Student: The target is the thiamine biosynthesis protein ThiS from Actinomycetes, possibly just one domain of it.
Target sequence: MMIVVNGDRTVLPDETTVAGVLGVLGLPGRGIAVAVDGAVVSRRDWHSPLLDGAEVEILTAVQGG
The starting antibody, heavy and light variable domains: VH: QVQLVQSGAEVKKPGSSVKVSCKASGGTISGYAVSWVRQAPGQGLEWMGWIIPAIDMTNYAQKFQGRVIITADESSNTAYMELNSLKSEDTAVYYCAKVNPYDYDSSGRWVRTYTYIWGQGTMVTVSS VL: DIVLTQTPLSLPVSLGDQASISCRSSQSLDPIIANMYLHWYLQKPGQSPKLLIYKASNRASGVPDRFSGSGSGTDFTLKISRVEAEDLGVYFCSQRLKSFRLTFGAGTKLELK

A model of the two together, with the target as the first chain:
């Protein structure tokens, strides 16, 4: 399937999850938030499969302050 | 269907602050980026920043950094934009806009649009 | 930041004319990604912007087929095959960038000669 990750086109296996995308990119789960199709996905839902054409936005947490 | 309704027009003096509200109905703003965009009379659209209420994350345009504060109250499904140290050049219509990732196309299919739902706008006039 | 440059800024027309409006991005993005986030809006006096074309070339619901969008990468065009009175107003291109940031062209005022 083709998805968009932070504005970049990415080809991944079908049924790849949010957690799978983070794993492919070598990103830790801490200190980030993930939005899919403009909506934040809670960490407990990171194991749900992405759909073809999904927009994934990986956001760094803003420090308080 | 989500609708965004903004607070009424305001007249402010230079040096003061304004806080505009944007209340959503027909759906939650909690997990979505809610942007604020302004338009001075006869001018183009200018993005100011956004908030994602569920994670209390903000992102501001460089021009407004230090003067704008974007907040949200999830219990009232409302976003707010506060602009401080007002000047006459801040006279504008201020819009909120929520990410709308899907809509119907001309054939009636439910498709990704990656667009926004807009509030009606709030006129803020800054004058002596 | 990406700058969108619209030309012309003012476009005087007679009813029935063809009209063509250009939007140029200051940065080259992947053409597929650039098109996914490039939209056109029409704003009539006293109203909020209304979506006209999404993803560079797709008409929004209820938009007449005299409107068409084209282009890719850095250069995008909105065309109106036969201008009607209801088409008068200001046209904006917009592009959503990474991290949900937005940028807009300065607008093109479509007005009667």
């Amino acid at each position: 399937m083709m998805i968009v990750v932070n504005g970049d086109r990415t080809v991944l296996p079908d049924e790849t999850t949010v957690a799978g995308v983070l794993g492919v990119l070598g990103l830790p789960g801490r200190g980030i938030a993930v939005a899919v199709d403009g909506a934040v996905v809670s960490r407990r839902d990171w194991h749900s499969p992405l759909l073809d054409g999904a927009e994934v936005e990986i956001l760094t947490a803003v420090q308080g302050g | 269907q989500v609708q965004l309704v903004q607070s009424g027009a305001e007249v402010k003096k230079p040096g003061s602050s304004v806080k505009v509200s944007c209340k959503a109905s027909g759906g939650t703003i909690s997990g979505y980026a809610v942007s604020w965009v302004r338009q001075a009379p006869g001018q183009g659209l200018e993005w100011m920043g956004w908030i994602i209420p569920a994670i209390d994350m903000t992102n501001y345009a460089q021009k407004f950094q230090g003067r704008v504060i974007i907040t949200a109250d999830e219990s009232s499904n409302t976003a707010y934009m506060e602009l401080n140290s007002l000047k006459s050049e801040d006279t504008a219509v201020y819009y909120c806009a929520k990410v709308n990732p899907y809509d119907y196309d001309s054939s009636g299919r439910w498709v990704r649009t990656y667009t926004y739902i807009w509030g009606q706008g709030t006129m803020v006039t800054v004058s002596s | 930041d990406i700058v969108l440059t619209q030309t012309p800024l003012s476009l005087p027309v007679s009813l029935g004319d063809q009209a063509s409006i250009s939007c140029r991005s200051s940065q080259s993005l992947d053409p597929i990604i650039a098109n996914m986030y490039l939209h056109w809006y029409l704003q009539k006096p006293g109203q909020s912007p209304k979506l006209l074309i999404y993803k560079a070339s797709n008409r929004a619901s209820g938009v007449p087929d005299r409107f068409s969008g084209s282009g890719s990468g850095t250069d995008f065009t909105l065309k109106i095959s036969r201008v009607e009175a209801e088409d008068l107003g200001v046209y904006f291109c917009s592009q959503r960038l990474k991290s949900f940031r937005l940028t807009f062209g300065a607008g093109t005022k479509l007005e009667l000669k």
Everything said here about structure or binding is computed, and none of it has been measured. Should I expect heavy R112H to boost binding?

Tutor: No, expect a decline; this candidate is predicted to bind worse than the starting design, which stays the running best. Counting straight along the heavy chain, R112 sits in CDR-H3. It forms a salt bridge with target D37, hydrogen-bonds to the backbone of target D52 and G53, and packs against G53. The model gives no dependable placement for H112, so its contacts can't be read. A likely reason is charge: histidine is shorter and mostly neutral at physiological pH, so it pairs less well with an aspartate.

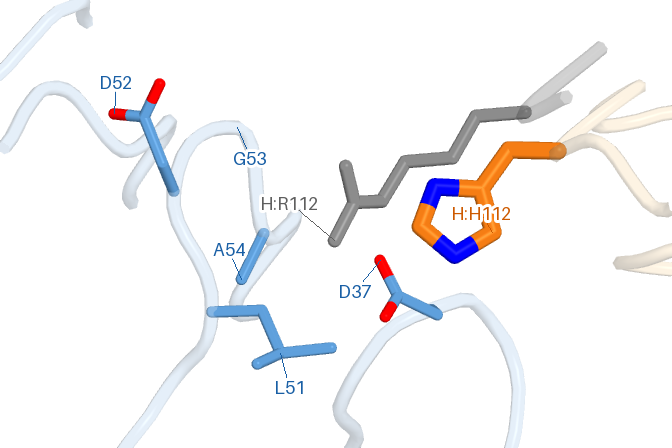
Heavy R112H, with the old side chain in gray, the new one in orange, and target residues D37, L51, D52, G53 and A54 in blue. Here and below, any dashes link polar atoms that lie close in one sampled model; the text goes by what most predictions agree on, which may be fewer bonds.

Student: May I ask whether heavy Y32L/light K98T binds the target less or more avidly than the running best?

Tutor: Less avidly, by prediction, so the starting design still leads. Heavy Y32, in CDR-H1, lays its ring against target G38 and A39. Light K98, in CDR-L3, makes only marginal contact with target N6 and E57. Losing the aromatic ring may be the costlier half, but the edits were made together and neither new side chain is placed reliably, so the blame can't be divided.

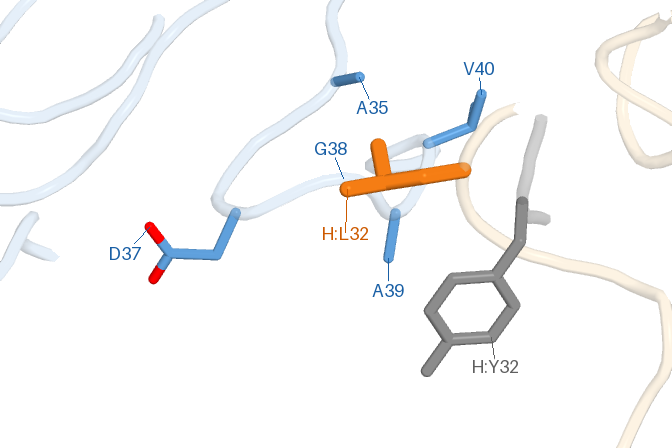
Heavy Y32L laid onto the earlier design's pose, with target residues A35, D37, G38, A39 and V40.

Student: Would heavy M57F/Y114W leave the binder holding the target any differently from the running best?

Tutor: Yes, more weakly, the predictions say, and the starting design is kept. Heavy M57, in CDR-H2, packs on target L59. Heavy Y114, in CDR-H3, hydrogen-bonds to the backbone of G53 and packs on E55. Both replacements are bulky aromatics, and perhaps one or both fit poorly. That is only a guess, because the model is unsure where either one goes.

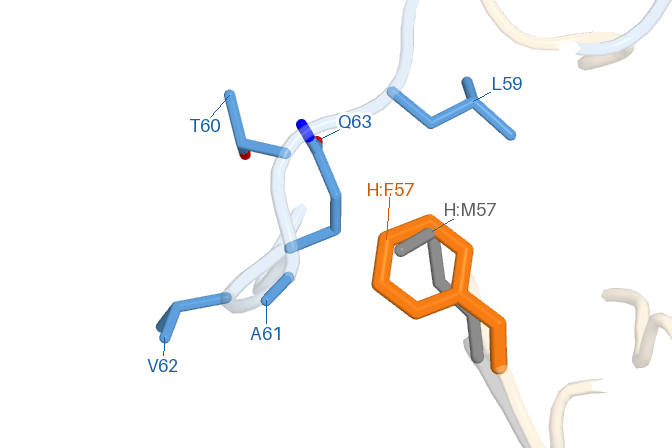
Heavy M57F, with target residues L59, T60, A61, V62 and Q63.

Student: Real talk, is heavy Y102N/light R96T bad news for binding?

Tutor: Yes, predicted binding suffers, and the starting design remains the running best. Heavy Y102, in CDR-H3, both hydrogen-bonds to target D37 and packs on it. Light R96, in CDR-L3, forms a salt bridge with target E55. Threonine carries no charge to pair with that glutamate, and asparagine has no ring, so either loss could plausibly hurt. The new contacts aren't resolved, and the pair can't be separated.

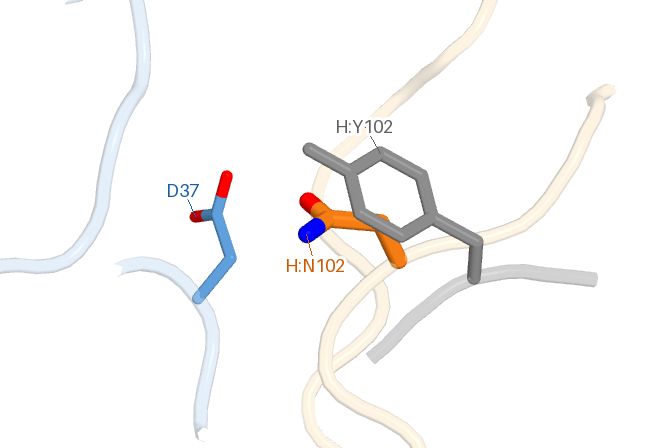
Heavy Y102N laid onto the earlier design's pose, with target residue D37.

Student: Should I expect heavy V99L/light I33V to boost binding?

Tutor: Yes, a boost is predicted, and this candidate becomes the running best. Heavy L99, in CDR-H3, still packs on target G38, as valine did. Light V33, in CDR-L1, keeps V4 and G7 but gives up I33's contact with R9. Nearby, heavy R112 now packs on D37, and heavy Y114 trades its hydrogen bond to the G53 backbone for one to D37, packing there too. The gain may come from this tighter grouping around D37, though which edit brings it about is unclear.

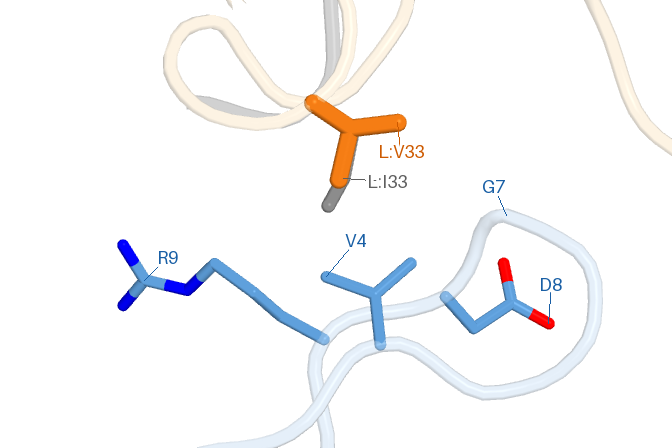
Light I33V, with target residues V4, G7, D8 and R9.

Student: May I ask whether heavy Y114R binds less or more avidly than this new running best?

Tutor: About equally avidly, by prediction, so the edit isn't carried forward. Y114 hydrogen-bonds to target D37 and packs on D37 and E55. R114 instead forms salt bridges with both acids, hydrogen-bonds to the G53 backbone, and still packs on E55. Light F100 loses its contact with L59. Perhaps the new charge pairs merely make up for the lost aromatic contact.

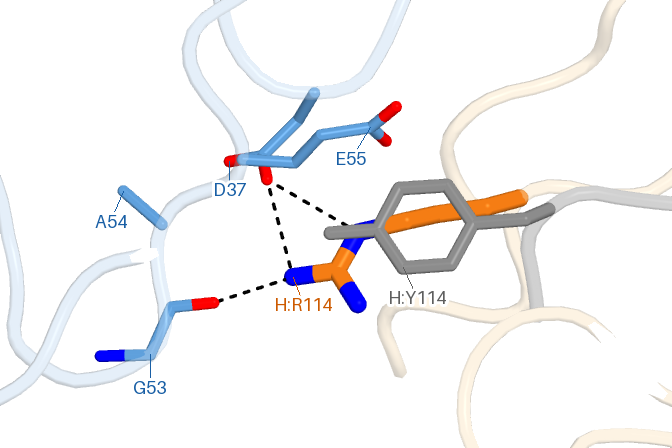
Heavy Y114R, with target residues D37, G53, A54 and E55.

Student: Would light Y37A leave the binder gripping the target any differently from the running best?

Tutor: Yes, more weakly, according to the model, so Y37 stays. This CDR-L1 tyrosine packs on target E55, while alanine makes no lasting contact. Other contacts go as well: heavy R112 with the D52 backbone, light D30's packing on R9, and light M36's on V4. Alanine is probably just too small to fill the tyrosine's place.

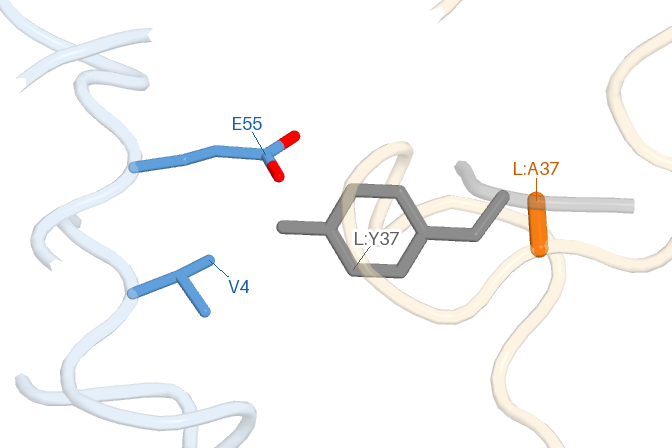
Light Y37A, with target residues V4 and E55.

Student: Real talk, is heavy R112T bad news for binding?

Tutor: Yes, predicted binding drops, and R112 is retained. In the running best it pairs with D37, packs on D37 and G53, and hydrogen-bonds to the D52 backbone. T112 keeps none of this. Heavy M57 picks up a contact with T60, which evidently doesn't compensate. Threonine is short and uncharged, so the lost salt bridge is the likeliest reason.

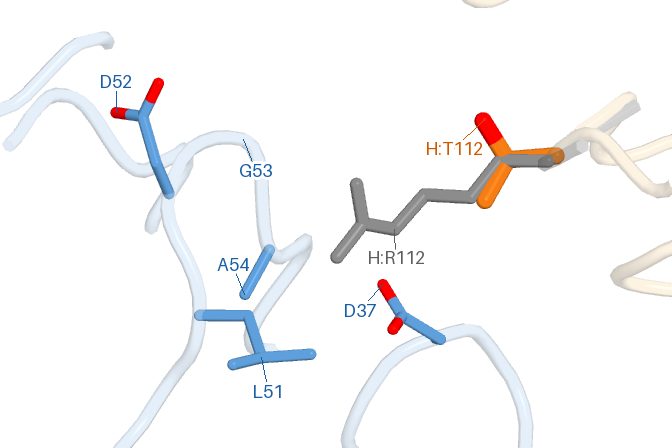
Heavy R112T, with target residues D37, L51, D52, G53 and A54.

Student: Should I expect heavy G31L to boost binding?

Tutor: Yes, binding is predicted to improve, and L31 joins the running best alongside heavy L99 and light V33. G31, in CDR-H1, bonds backbone to backbone with target V40. L31 keeps that bond and adds a side chain that packs on A39. Heavy Y32 regains G38, while Y114 stops packing on D37. The extra greasy contact with A39 is a reasonable explanation.

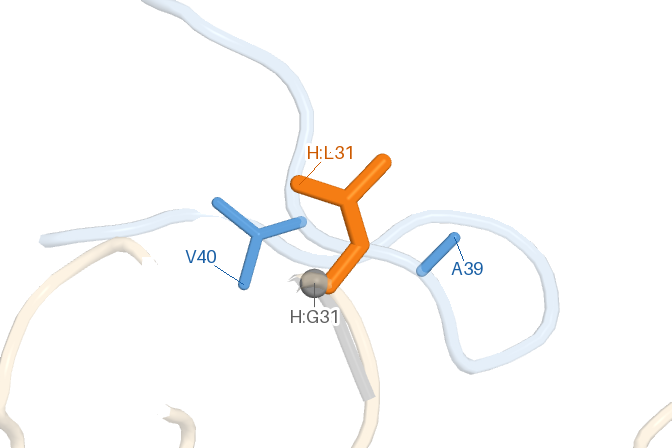
Heavy G31L, with target residues A39 and V40.

Student: May I ask whether heavy Y32H/L99Y binds less or more avidly than the running best?

Tutor: Less avidly, in the model's view, so both edits are dropped. On paper that is surprising: H32 still packs on G38 and A39, and Y99 still packs on G38 while adding a hydrogen bond to E55. The only listed loss is heavy R112's packing on G53. These contacts don't really explain the result, and the two edits can't be told apart.

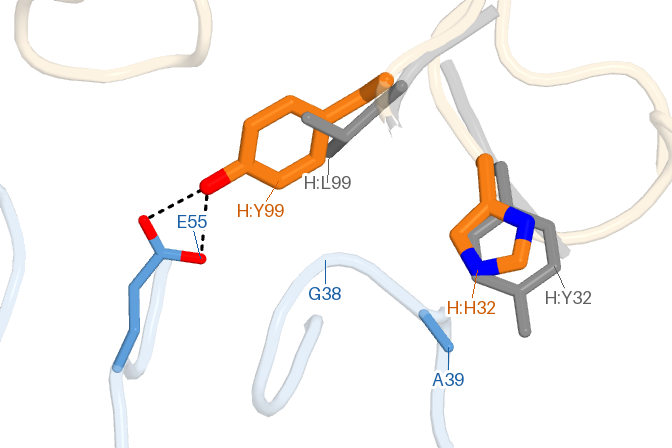
Heavy Y32H/L99Y, with target residues G38, A39 and E55.

Student: Would heavy L31G/light V33I, which puts back two starting residues, bind any differently from the running best?

Tutor: Yes, more weakly, by prediction, so L31 and V33 stay. G31 keeps the backbone bond to V40 but loses A39, and heavy Y32 loses G38. I33 recovers its contact with R9, and Y114 packs on D37 again. Losing leucine's nonpolar contact probably matters, since G31L alone was predicted to help, but the share owed to I33 is unknown.

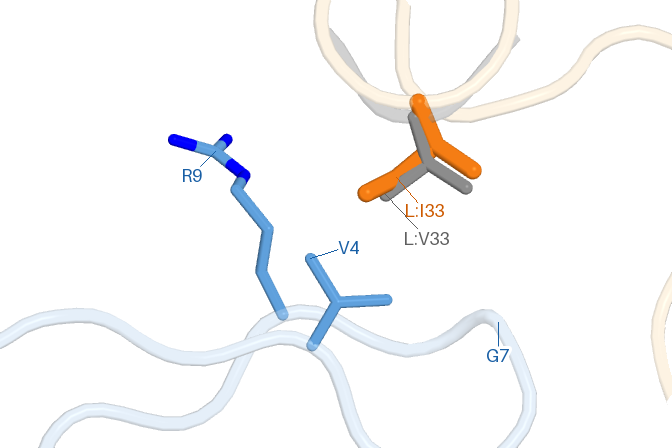
Light V33I, with target residues V4, G7 and R9.

Student: Real talk, is heavy L31M/R112L bad news for binding?

Tutor: Yes, very: predicted binding falls by a large margin, and the running best is unchanged. M31 keeps the backbone bond to V40 and packs on V40 instead of A39. L112 still packs on D37 but loses the salt bridge and the G53 contact, and heavy P101 comes away from D37. Leucine can't pair with an acid, which likely contributes, though the size of the drop belongs to both edits together.

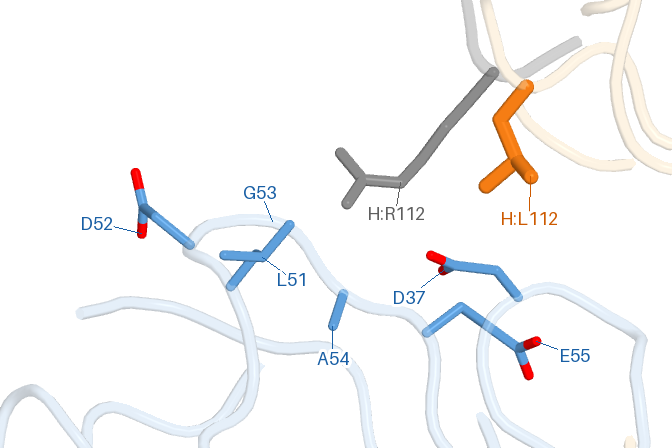
Heavy R112L, with target residues D37, L51, D52, G53, A54 and E55.

Student: Should I expect heavy M57P/light F100A to boost binding?

Tutor: No, expect a steep decline; the prediction is far worse, and neither edit is kept. M57 packs on target L59 and A61. Light F100, in CDR-L3, covers A35, G38, E57 and L59. Both edits remove nonpolar bulk, a plausible cause, but the new side chains aren't confidently placed and their effects can't be split.

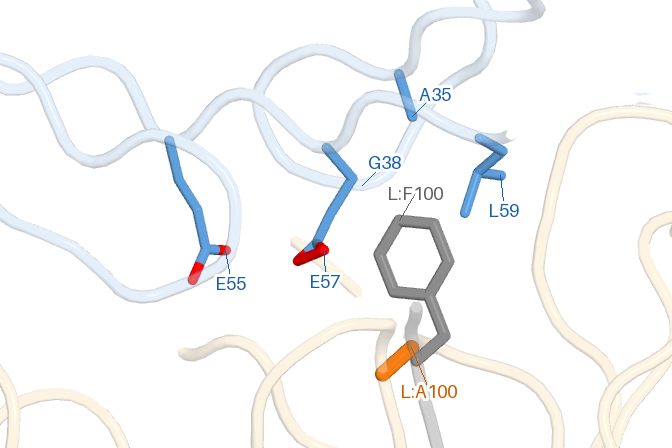
Light F100A, with target residues A35, G38, E55, E57 and L59.

Student: May I ask whether heavy L31G/L99Y binds less or more avidly than the running best?

Tutor: Less avidly, the predictions suggest, so both leucines remain. G31 loses A39 while keeping the V40 backbone bond. Y99 packs on G38 and gains a hydrogen bond to E55, but R112 again loses G53. The missing contact with A39 may account for part of it; Y99's own effect stays uncertain.

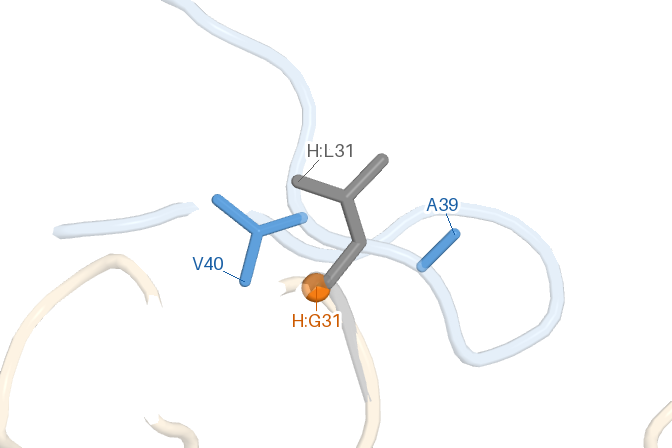
Heavy L31G, with target residues A39 and V40.

Student: Would heavy R112H, now tried on the improved background, bind any differently from the running best?

Tutor: Yes, more weakly again, by prediction, and R112 stays. This time the histidine's contacts can be read: it packs on D37, but the salt bridge and the G53 contact are gone. Heavy P101 and Y102 also stop packing on D37. That fits the idea that D37 needs a full positive charge here.

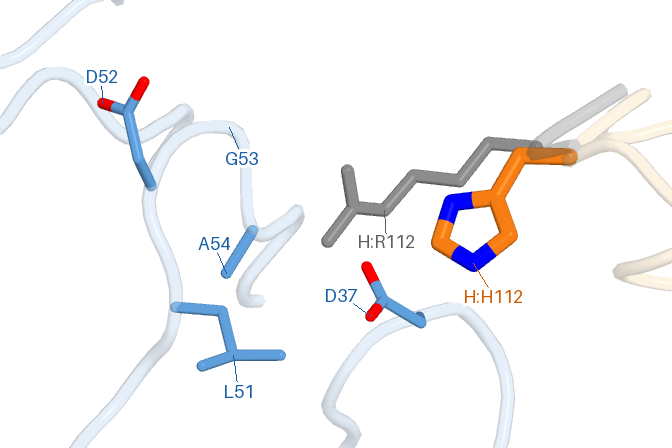
Heavy R112H on the later design, with target residues D37, L51, D52, G53 and A54.

Student: Real talk, is heavy N59R bad news for binding?

Tutor: No, good news: predicted binding rises, and R59 enters the running best. N59, in CDR-H2, has no lasting contact with the target. R59 hydrogen-bonds to the backbone of T60 and packs on Q63, and light K98 now packs on N6. The likely reason is reach, as a longer polar side chain finds partners where asparagine found none.

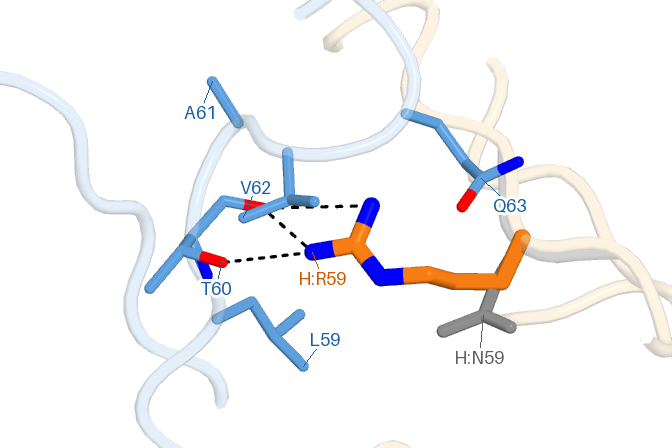
Heavy N59R, with target residues L59, T60, A61, V62 and Q63.

Student: So which design comes out on top overall?

Tutor: The one carrying heavy G31L/N59R/V99L and light I33V. It is predicted to bind far more strongly than the start, with moderate confidence in its modelled interface.
Final sequences, heavy and light: VH: QVQLVQSGAEVKKPGSSVKVSCKASGGTISLYAVSWVRQAPGQGLEWMGWIIPAIDMTRYAQKFQGRVIITADESSNTAYMELNSLKSEDTAVYYCAKLNPYDYDSSGRWVRTYTYIWGQGTMVTVSS VL: DIVLTQTPLSLPVSLGDQASISCRSSQSLDPIVANMYLHWYLQKPGQSPKLLIYKASNRASGVPDRFSGSGSGTDFTLKISRVEAEDLGVYFCSQRLKSFRLTFGAGTKLELK

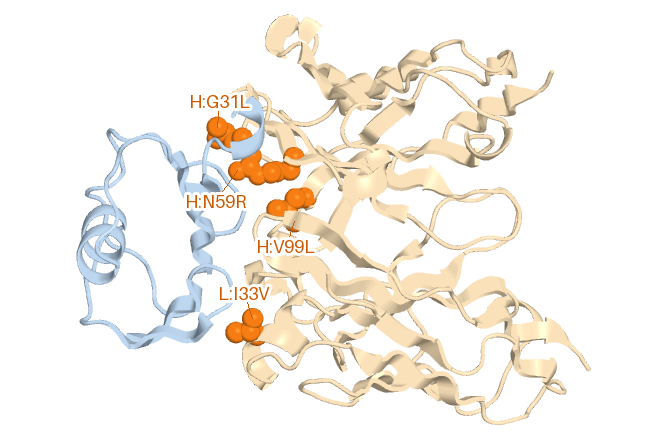
The whole final complex, with the target in pale blue, the binder in pale orange, and the side chains that differ from the start as orange spheres.

Student: What does this target want from a binder, then?

Tutor: Above all, the predictions favor a positive charge facing D37. Heavy R112 supplies it, and histidine, threonine and leucine all fared worse there, though leucine was tried only alongside L31M. Heavy Y102 adds an aromatic partner for D37.

Around E55, they favor keeping light Y37, whose loss alone was costly, and probably the positive charge of light R96. Heavy 114 is more tolerant: tyrosine and arginine come out level.

The nonpolar stretch of G38, A39, V40 and L59 calls for greasy or aromatic side chains: heavy L31, Y32, I52, I55, M57 and L99, with light F100. Leucine at heavy 31 has the clearest support. At heavy 99, tyrosine appeared only in losing pairs, despite its extra hydrogen bond. At the edge, a long polar side chain such as heavy R59 can reach T60 and Q63.

What to avoid is removing the charge at heavy 112 or shrinking light Y37. Cutting back heavy M57 and light F100 together also looks very costly, though how much each matters remains open.